Designing a minibinder against a B12-binding domain protein

The target is the B12-binding domain containing protein from Heliomicrobium modesticaldum.

Target sequence: MNRINVAQEHYCSAATQMIMAQLYPFVFSGPSKNRRLVATSVSGELHEIGIRMVADFLEMDGWDTYYLGASTPAANVVQALRDNNAQVLALSATMTFHVRNVEDMIRVVRAAKDVGNVKIMVGGYPFNIEKDLWRQVGADAYAADALAAVDTANRLVTGE

Starting binder sequence: MSEMEYADFLKWKVNQDFKYLDGHEIFNPDNKEVKEIVKEIKEELKEIEELLDEVEEELKEAAQ

Backbone model:
């Protein structure tokens, strides 16, 4: 590189960090809709901005969002749904090999008697390139990006 | 990770930053402070995007 210079990589990372820091106060400025969502990723942290963007946009739309760390065990996801009285679970996957982890998560959540009817929305690259995959893993809906995720979450709770 | 894959990753990262900024304007359309922050950061991101485009073109030419 002539490689992508270490300074160029630092600029990209610094820009993302600056954006998050400067705009953080505005994420929580809107009135609450009294709607609750748990968000988690089955992927590693390299792609965390996508699910963080979903959570922040939902917060700005008036939802209370509860972001769980990446690779959160299914039992802990079930407990978070229960503890927060969540109406929607948002799951993201970055790589095709994560799809089985999403399917397994959904199966465990559906089997839990008190939260099995929660609405489940999936997103991420594997679901963008294979149009019926979200149905195959047992989700209730699919969102192509964070803005679509806001619209989809609202529709899921209104029964559309 | 190859140099091309890494360049693609950085371009993807910048694109996610643009989408995040756009969302803040969508959800806070009348907030002057948000608009000013978004405008300033978008100018910086455009410069970074242009640099990454140049790097990608150089890598493509070297691969031919």
């Amino acid at each position: 590189m002539n490689r992508i210079n270490v300074a160029q990589e630092h600029y990209c990372s610094a820009a993302t960090q600056m954006i998050m820091a400067q705009l953080y106060p505005f994420v929580f400025s809107g009135p609450s809709k009294n709607r609750r969502l748990v968000a988690t990723s089955v992927s590693g942290e390299l792609h965390e901005i996508g699910i963080r963007m979903v959570a922040d946009f939902l917060e700005m739309d008036g939802w209370d969002t509860y972001y769980l760390g990446a690779s959160t065990p299914a039992a802990n996801v079930v407990q978070a749904l229960r503890d927060n009285n969540a109406q929607v679970l948002a799951l993201s996957a970055t790589m095709t090999f994560h799809v089985r982890n999403v399917e397994d998560m959904i199966r465990v959540v559906r089997a839990a008697k008190d939260v099995g009817n929660v609405k489940i929305m999936v997103g991420g690259y594997p679901f963008n390139i294979e149009k019926d995959l979200w149905r195959q893993v047992g989700a209730d809906a699919y969102a192509a990006d964070a803005l679509a995720a806001v619209d989809t979450a609202n529709r899921l709770v209104t029964g559309e | 990770m190859s140099e091309m894959e890494y360049a693609d990753f950085l371009k993807w990262k910048v694109n996610q930053d643009f989408k995040y900024l756009d969302g803040h304007e969508i959800f806070n359309p009348d907030n002057k402070e948000v608009k000013e922050i978004v405008k300033e950061i978008k100018e910086e991101l455009k410069e970074i995007e242009e640099l990454l485009d140049e790097v990608e073109e150089e890598l493509k030419e070297a691969a031919q």

The structures and binding effects described here, however plausible, are computed rather than measured.

1. In the starting design, our first parent, binder Tyr6 rests against target Ile4 and Glu9, and binder Val55 against that same Ile4. Is the Y6F, V55I variant worth synthesizing for tighter binding? No, it is predicted to bind far worse. No reliable pose emerges. Either the missing hydroxyl or the larger isoleucine could be responsible.

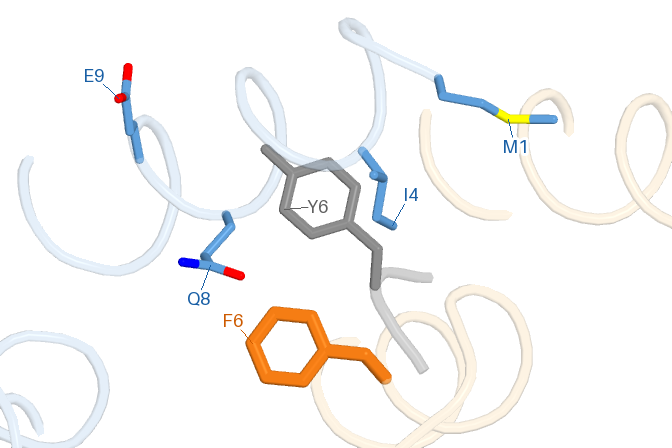
Binder Y6F with target Met1, Ile4, Gln8 and Glu9, showing the old side chain in gray, the new in orange and the target's residues in blue. The close-ups each come from a single predicted structure, whose polar contacts are dashed; the text goes by what most predictions agree on, which may be fewer bonds.

2. Binder Tyr20 lies among target Ile19, Met20, Met53 and Phe57 and hydrogen-bonds to Asp56, while binder His24 touches target Leu23 and Met60. Where does Y20F with H24L stand against the parent? About level, in the prediction. Phe20 keeps the nonpolar contacts without the hydrogen bond, and Leu24 adds target Phe57. Binder Phe27 leaves target Leu147 and Val150, but gains such as a hydrogen bond from binder Asp8 to target Tyr125 may offset the losses.

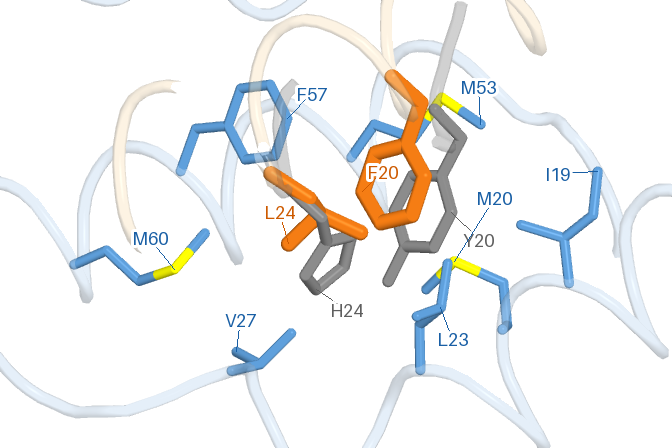
Binder Y20F and H24L with target Ile19, Met20, Leu23, Met53, Phe57 and Met60.

3. Binder Asp8, in the first helix, has no steady partner on the target. Which way does predicted binding move with D8K? Sharply downward. The binder cannot be placed with confidence. The parent's contacts do not explain this, though the bond to target Tyr125 in trial 2 suggests a use for an acceptor, which lysine's side chain lacks.

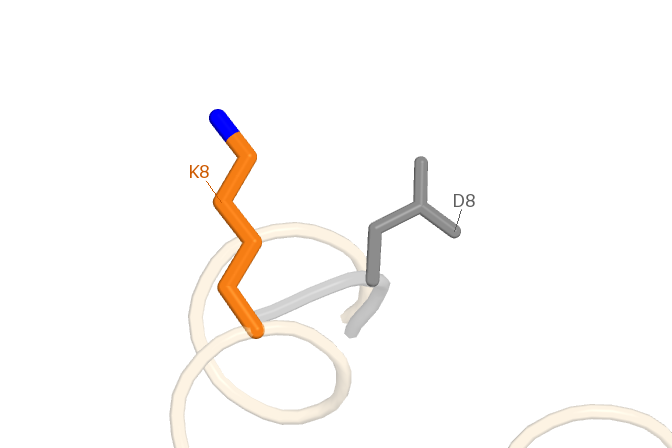
Binder D8K, overlaid on the parent's pose.

4. Binder Tyr6 meets target Ile4 and Glu9, and binder Leu52, in the second helix, grazes target Cys12. Is Y6R with L52Y worth making? No, much weaker binding is expected. The model finds no convincing pose. Losing an aromatic ring at one site or adding bulk at the other could each disturb the fit.

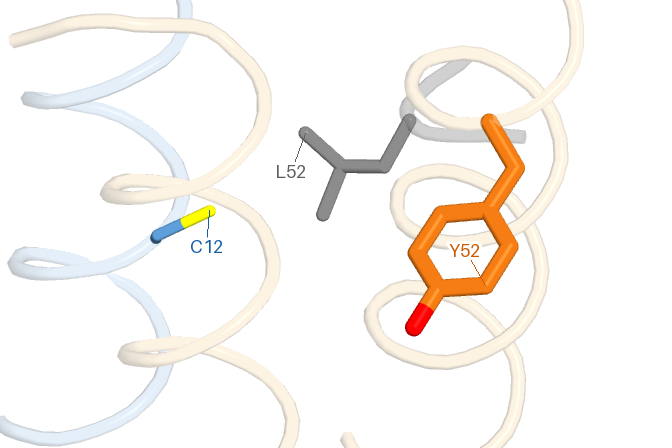
Binder L52Y, overlaid on the parent's pose, with target Cys12.

5. Binder Phe27 contacts target Phe57, Met60, Asp61, Leu147 and Val150, while Asn28 in the binder's loop brushes target Phe26, Ser29 and Met60. Where does F27M with N28L stand? Behind the parent in predicted binding. Leu28 settles against target Phe26 and Met60, but Met27 loses target Val150. A flexible methionine may fill this patch less well than a ring, although neither substitution is tested alone.

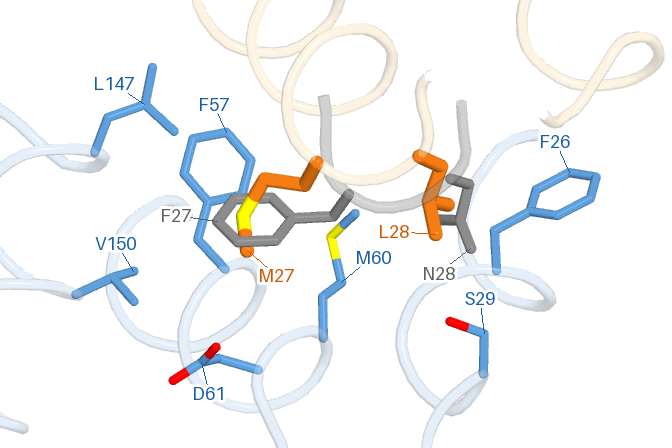
Binder F27M and N28L with target Phe26, Phe57, Met60, Leu147 and Val150.

6. Binder Asp17 hydrogen-bonds to target Thr16 and touches Ile19, and binder Phe27 covers the patch around target Phe57. Which direction does binding take with D17M and F27N? It stays roughly flat in the model. Met17 trades target Thr16 for Met53, and Asn27 touches only target Phe28 and Met60. New packing may compensate, as binder Met1 reaches target Met95 and binder Phe9 reaches target Thr94 and Met95.

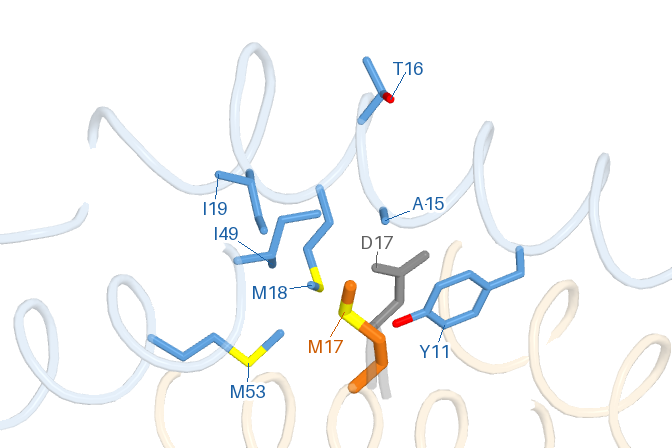
Binder D17M with target Thr16, Ile19 and Met53.

7. Binder Lys13 donates a hydrogen bond to target Ser13. Would K13I be worth synthesizing? No, its computed binding is far poorer. No dependable pose is found. Isoleucine's side chain is shorter and cannot form that bond, so this spot probably favors a long, polar residue.

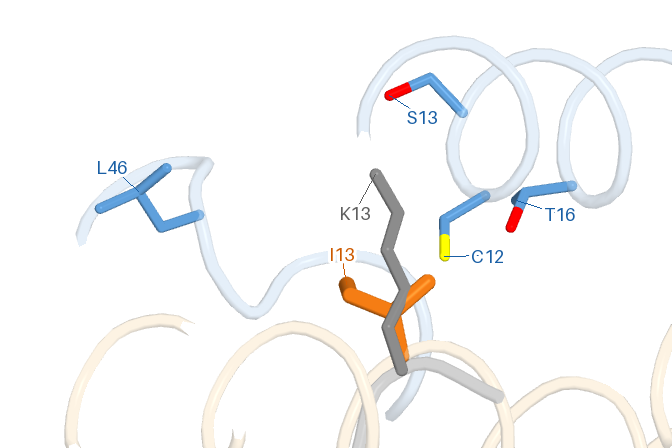
Binder K13I, overlaid on the parent's pose, with target Cys12, Ser13 and Thr16.

8. Binder Gly23 only skims target Phe57, as binder Asn31 does target Phe26. How does G23A with N31K compare with the parent? It is predicted to fall far behind. Ala23 meets target Phe57 and Leu147, Lys31 stays marginal, and binder Phe27 loses target Leu147 and Val150. The added methyl might crowd Phe27, but trial 2 tolerates the same losses, so the contacts leave the drop unexplained.

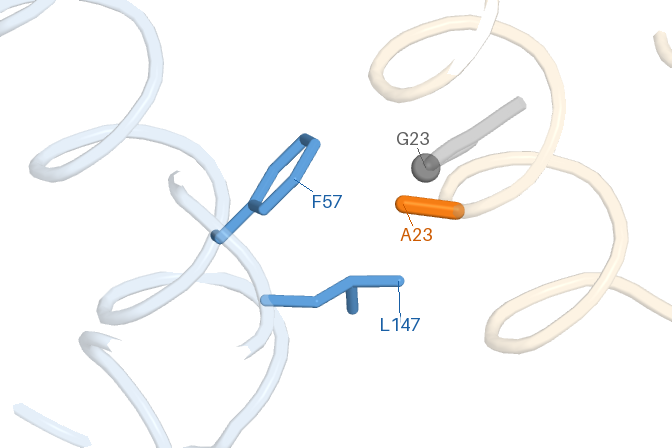
Binder G23A with target Phe57 and Leu147.

9. Asn31, in the binder's loop, sits at the edge of target Phe26. Which way does binding go with N31D alone? Steeply downward, by prediction. The complex has no trustworthy pose. Aspartate is nearly the same size, so the likely cost is a negative charge beside an aromatic ring, or the loss of an amide that supports the loop.

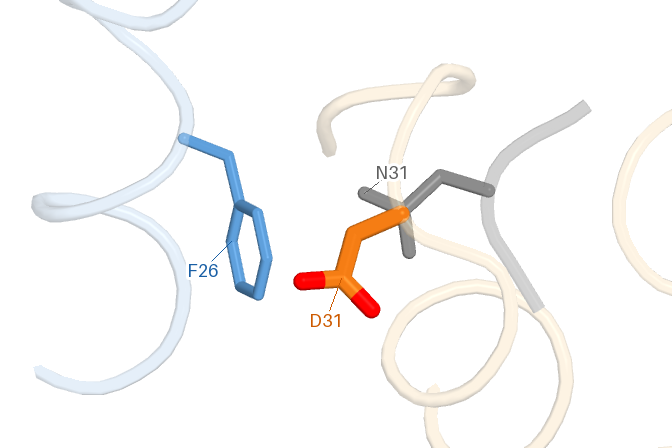
Binder N31D, overlaid on the parent's pose, with target Phe26.

10. Binder His24 touches target Leu23 and Met60, and binder Val34 touches target Phe26. Is H24W with V34M worth making? Probably not, since predicted binding looks unchanged. Trp24 spreads onto target Phe26, Val27 and Phe57, and Met34 keeps its partner, while binder Ile37 loses target Leu23. A broader footprint at one position need not improve the whole interface.

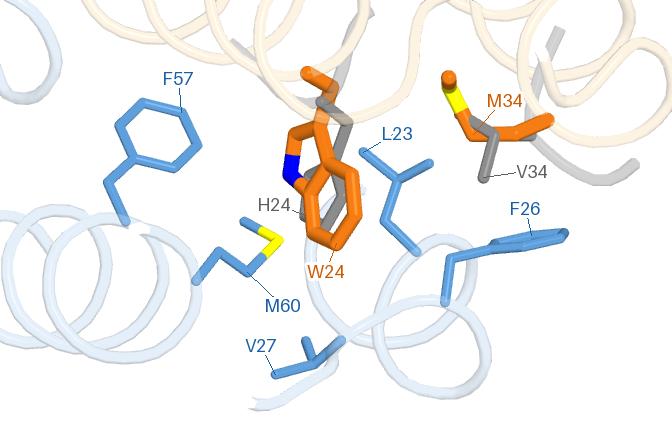
Binder H24W and V34M with target Leu23, Phe26, Val27, Phe57 and Met60.

11. Binder Tyr6 lies against target Ile4 and Glu9. Where does Y6W stand relative to the parent? Far behind in modelled binding. Its placement on the target is uncertain. This substitution isolates position 6, and together with the phenylalanine and arginine variants it suggests that both tyrosine's size and its hydroxyl suit the site.

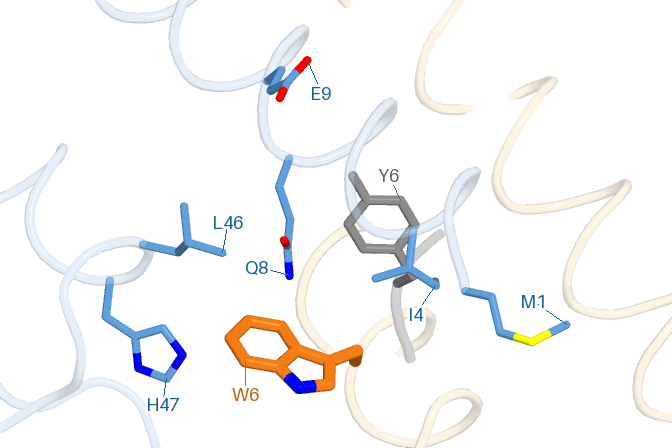
Binder Y6W with target Met1, Ile4, Gln8 and Glu9.

12. Binder Val34, early in the second helix, leans on target Phe26. Which direction does predicted binding move with V34L? Upward, and this variant becomes the parent. Leu34 keeps the same partner, while binder Ile37 loses target Leu23, so the contacts alone do not explain the gain. Leucine may fit the ring more snugly than the shorter valine.

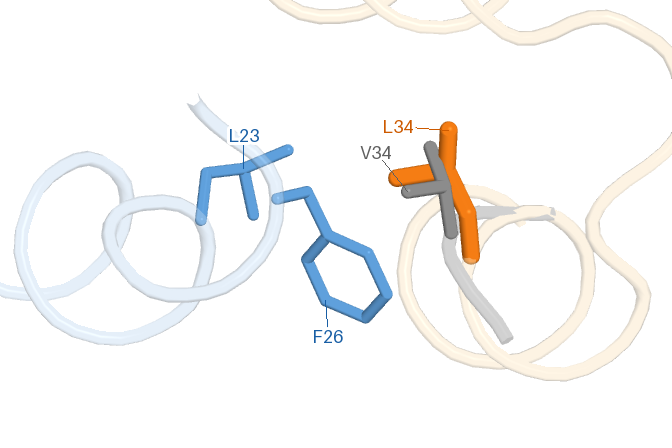
Binder V34L with target Leu23 and Phe26.

13. In this parent, binder Asn28 grazes target Phe26, and binder Val55 touches target Arg3 and Ile4. Is N28Q with V55I worth synthesizing? Likely yes, as it is predicted to bind better, and both substitutions join V34L in the parent. Gln28 hydrogen-bonds to the backbone of target Phe26 and lies against target Phe28, while Ile55 retains only Ile4. Glutamine's extra reach plausibly helps, though the credit cannot be divided. The presence of V55I here also points toward Y6F as the liability in trial 1.

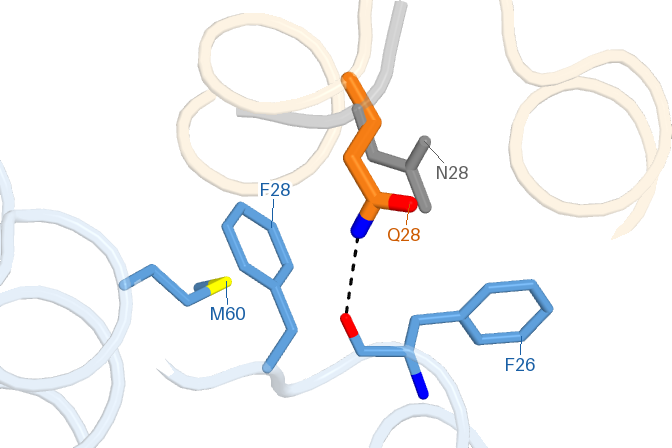
Binder N28Q with target Phe26, Phe28 and Met60.

14. Binder Asp8 now hydrogen-bonds to target Tyr125, and binder Asn31 rests on target Phe26. Where does D8N with N31E stand? Far behind the parent, the prediction says. No credible pose remains. Echoing trials 3 and 9, the variant removes a negative charge at position 8 and adds one at 31, and either could be costly.

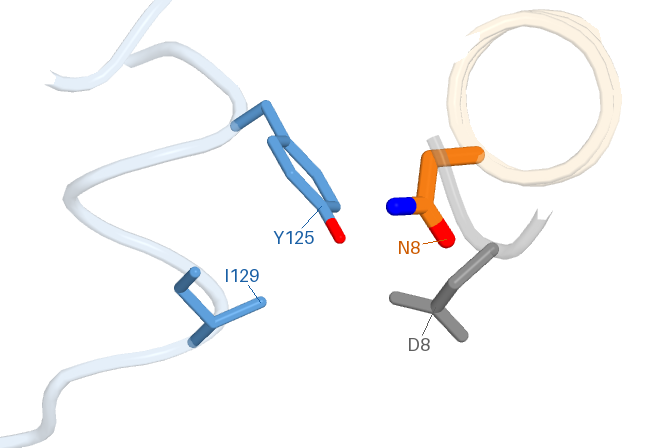
Binder D8N, overlaid on the parent's pose, with target Tyr125 and Ile129.

15. Binder Asp17 bonds to target Thr16 and touches Ile19, while binder Phe27 meets target Phe28, Phe57, Met60, Asp61 and Leu147. Which way does binding move with D17V and F27Y? Downward, as computed. Tyr27 adds a hydrogen bond to target Asp61, while Val17 keeps its packing but loses the bond to Thr16. Binder Tyr6 also loses a hydrogen bond to target Glu9, and these losses may outweigh the gain.

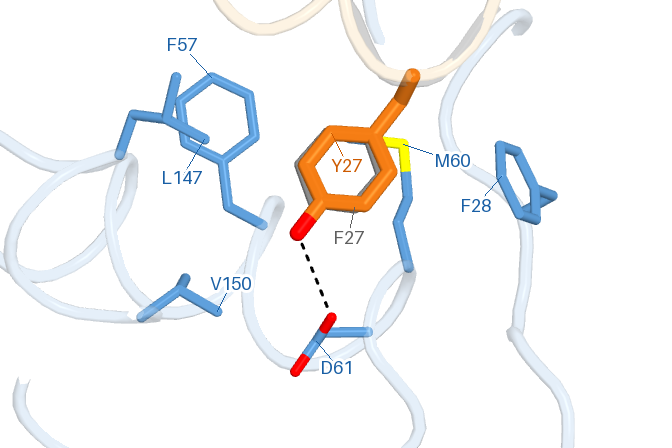
Binder F27Y with target Phe28, Phe57, Met60, Asp61 and Leu147.

16. Binder Asp17 sits against target Thr16 and Ile19, hydrogen-bonding to the threonine. Is D17I worth making? No, it is expected to bind much worse. The model cannot place it reliably. Since the methionine variant in trial 6 holds level without that bond, the trouble may include shape: isoleucine, like valine, branches next to the backbone and may sit awkwardly in this helix.

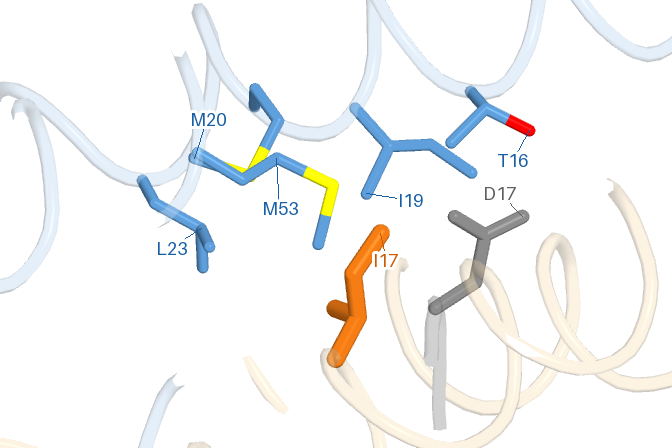
Binder D17I with target Thr16, Ile19, Met20 and Met53.

17. Binder Trp12 covers target Gly124, Tyr125 and Asn128, and binder His24 meets target Leu23, Phe57 and Met60. How does W12F with H24L compare with the parent? It trails by a wide margin in predicted binding. Both new residues keep the same partners, and small shifts, such as binder Leu10 leaving target Cys12, explain little. Because H24L is tolerated in trial 2, suspicion falls on the smaller ring at position 12.

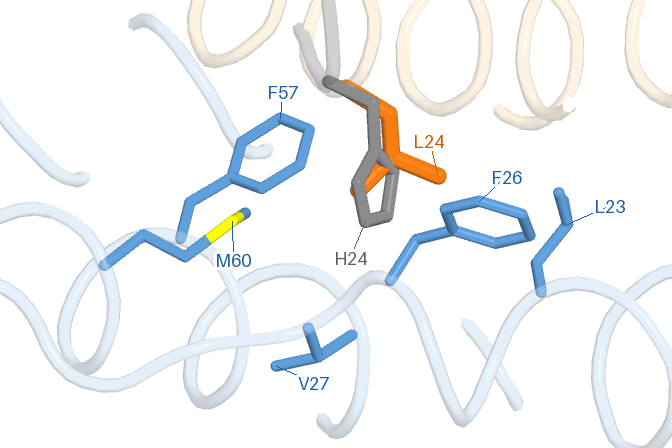
Binder H24L with target Leu23, Phe57 and Met60.

18. Binder Tyr20 nestles among target Ile19, Met20, Leu23, Met53 and Phe57 and bonds to Asp56, while binder Leu34 touches target Phe26. Which direction does predicted binding take with Y20F and L34F? Far downward. There is no convincing pose to inspect. Y20F is tolerated in trial 2, so Phe34 may be too bulky, although the hydroxyl could matter more in this parent.

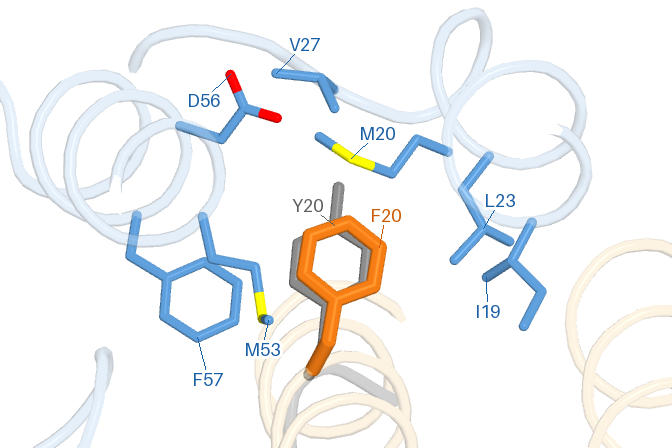
Binder Y20F with target Ile19, Met20, Met53, Asp56 and Phe57.

19. Binder Gln28 bonds to the backbone of target Phe26 and touches target Phe28, and binder Glu33 lies against Phe26. Is Q28R with E33L worth synthesizing? No, the prediction is far weaker binding. Leu33 keeps its partner, but Arg28 switches to target Met60 and bonds to its backbone. Binder Asp8 and Gln16 lose their hydrogen bonds to target Tyr125 and Ala144, respectively, suggesting that one or both substitutions shift the first helix.

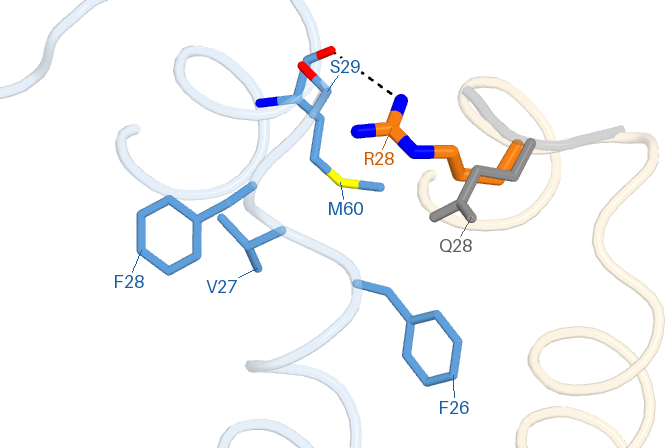
Binder Q28R with target Phe26, Phe28 and Met60.

The best design is the one from trial 13, carrying N28Q, V34L and V55I. It is predicted to bind far better than the starting design, with a confidently modelled interface.

Final binder sequence: MSEMEYADFLKWKVNQDFKYLDGHEIFQPDNKELKEIVKEIKEELKEIEELLDEIEEELKEAAQ

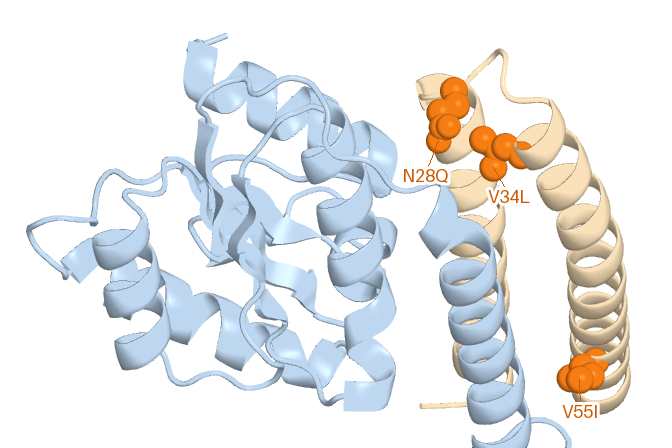
The final complex, with the target in pale blue, the binder in pale orange and the side chains changed by N28Q, V34L and V55I as orange spheres.

The predictions favor a binder whose first helix covers the target's nonpolar patch of Ile19, Met20, Leu23, Met53, Phe57 and Met60. Binder Tyr20, His24 and Phe27 supply rings here, though some paired substitutions at these positions are tolerated. Earlier in that helix, the favored residues are Tyr6 against target Ile4 and Glu9, an acidic Asp8 and a broad Trp12 at target Tyr125, and a long donor, Lys13, at target Ser13. Binder Asp17 provides an acceptor for target Thr16.

Around target Phe26, the predictions favor neutral amides in the binder's loop, Gln28 and Asn31, and a medium-sized aliphatic residue, Leu34. Binder Ile55 suits target Ile4, though its own contribution is unresolved. The single substitutions to avoid in the binder are tryptophan at 6, lysine at 8, isoleucine at 13 or 17, and aspartate at 31. Paired trials also caution, less firmly, against a smaller ring at 12, alanine at 23, arginine at 28 and phenylalanine at 34.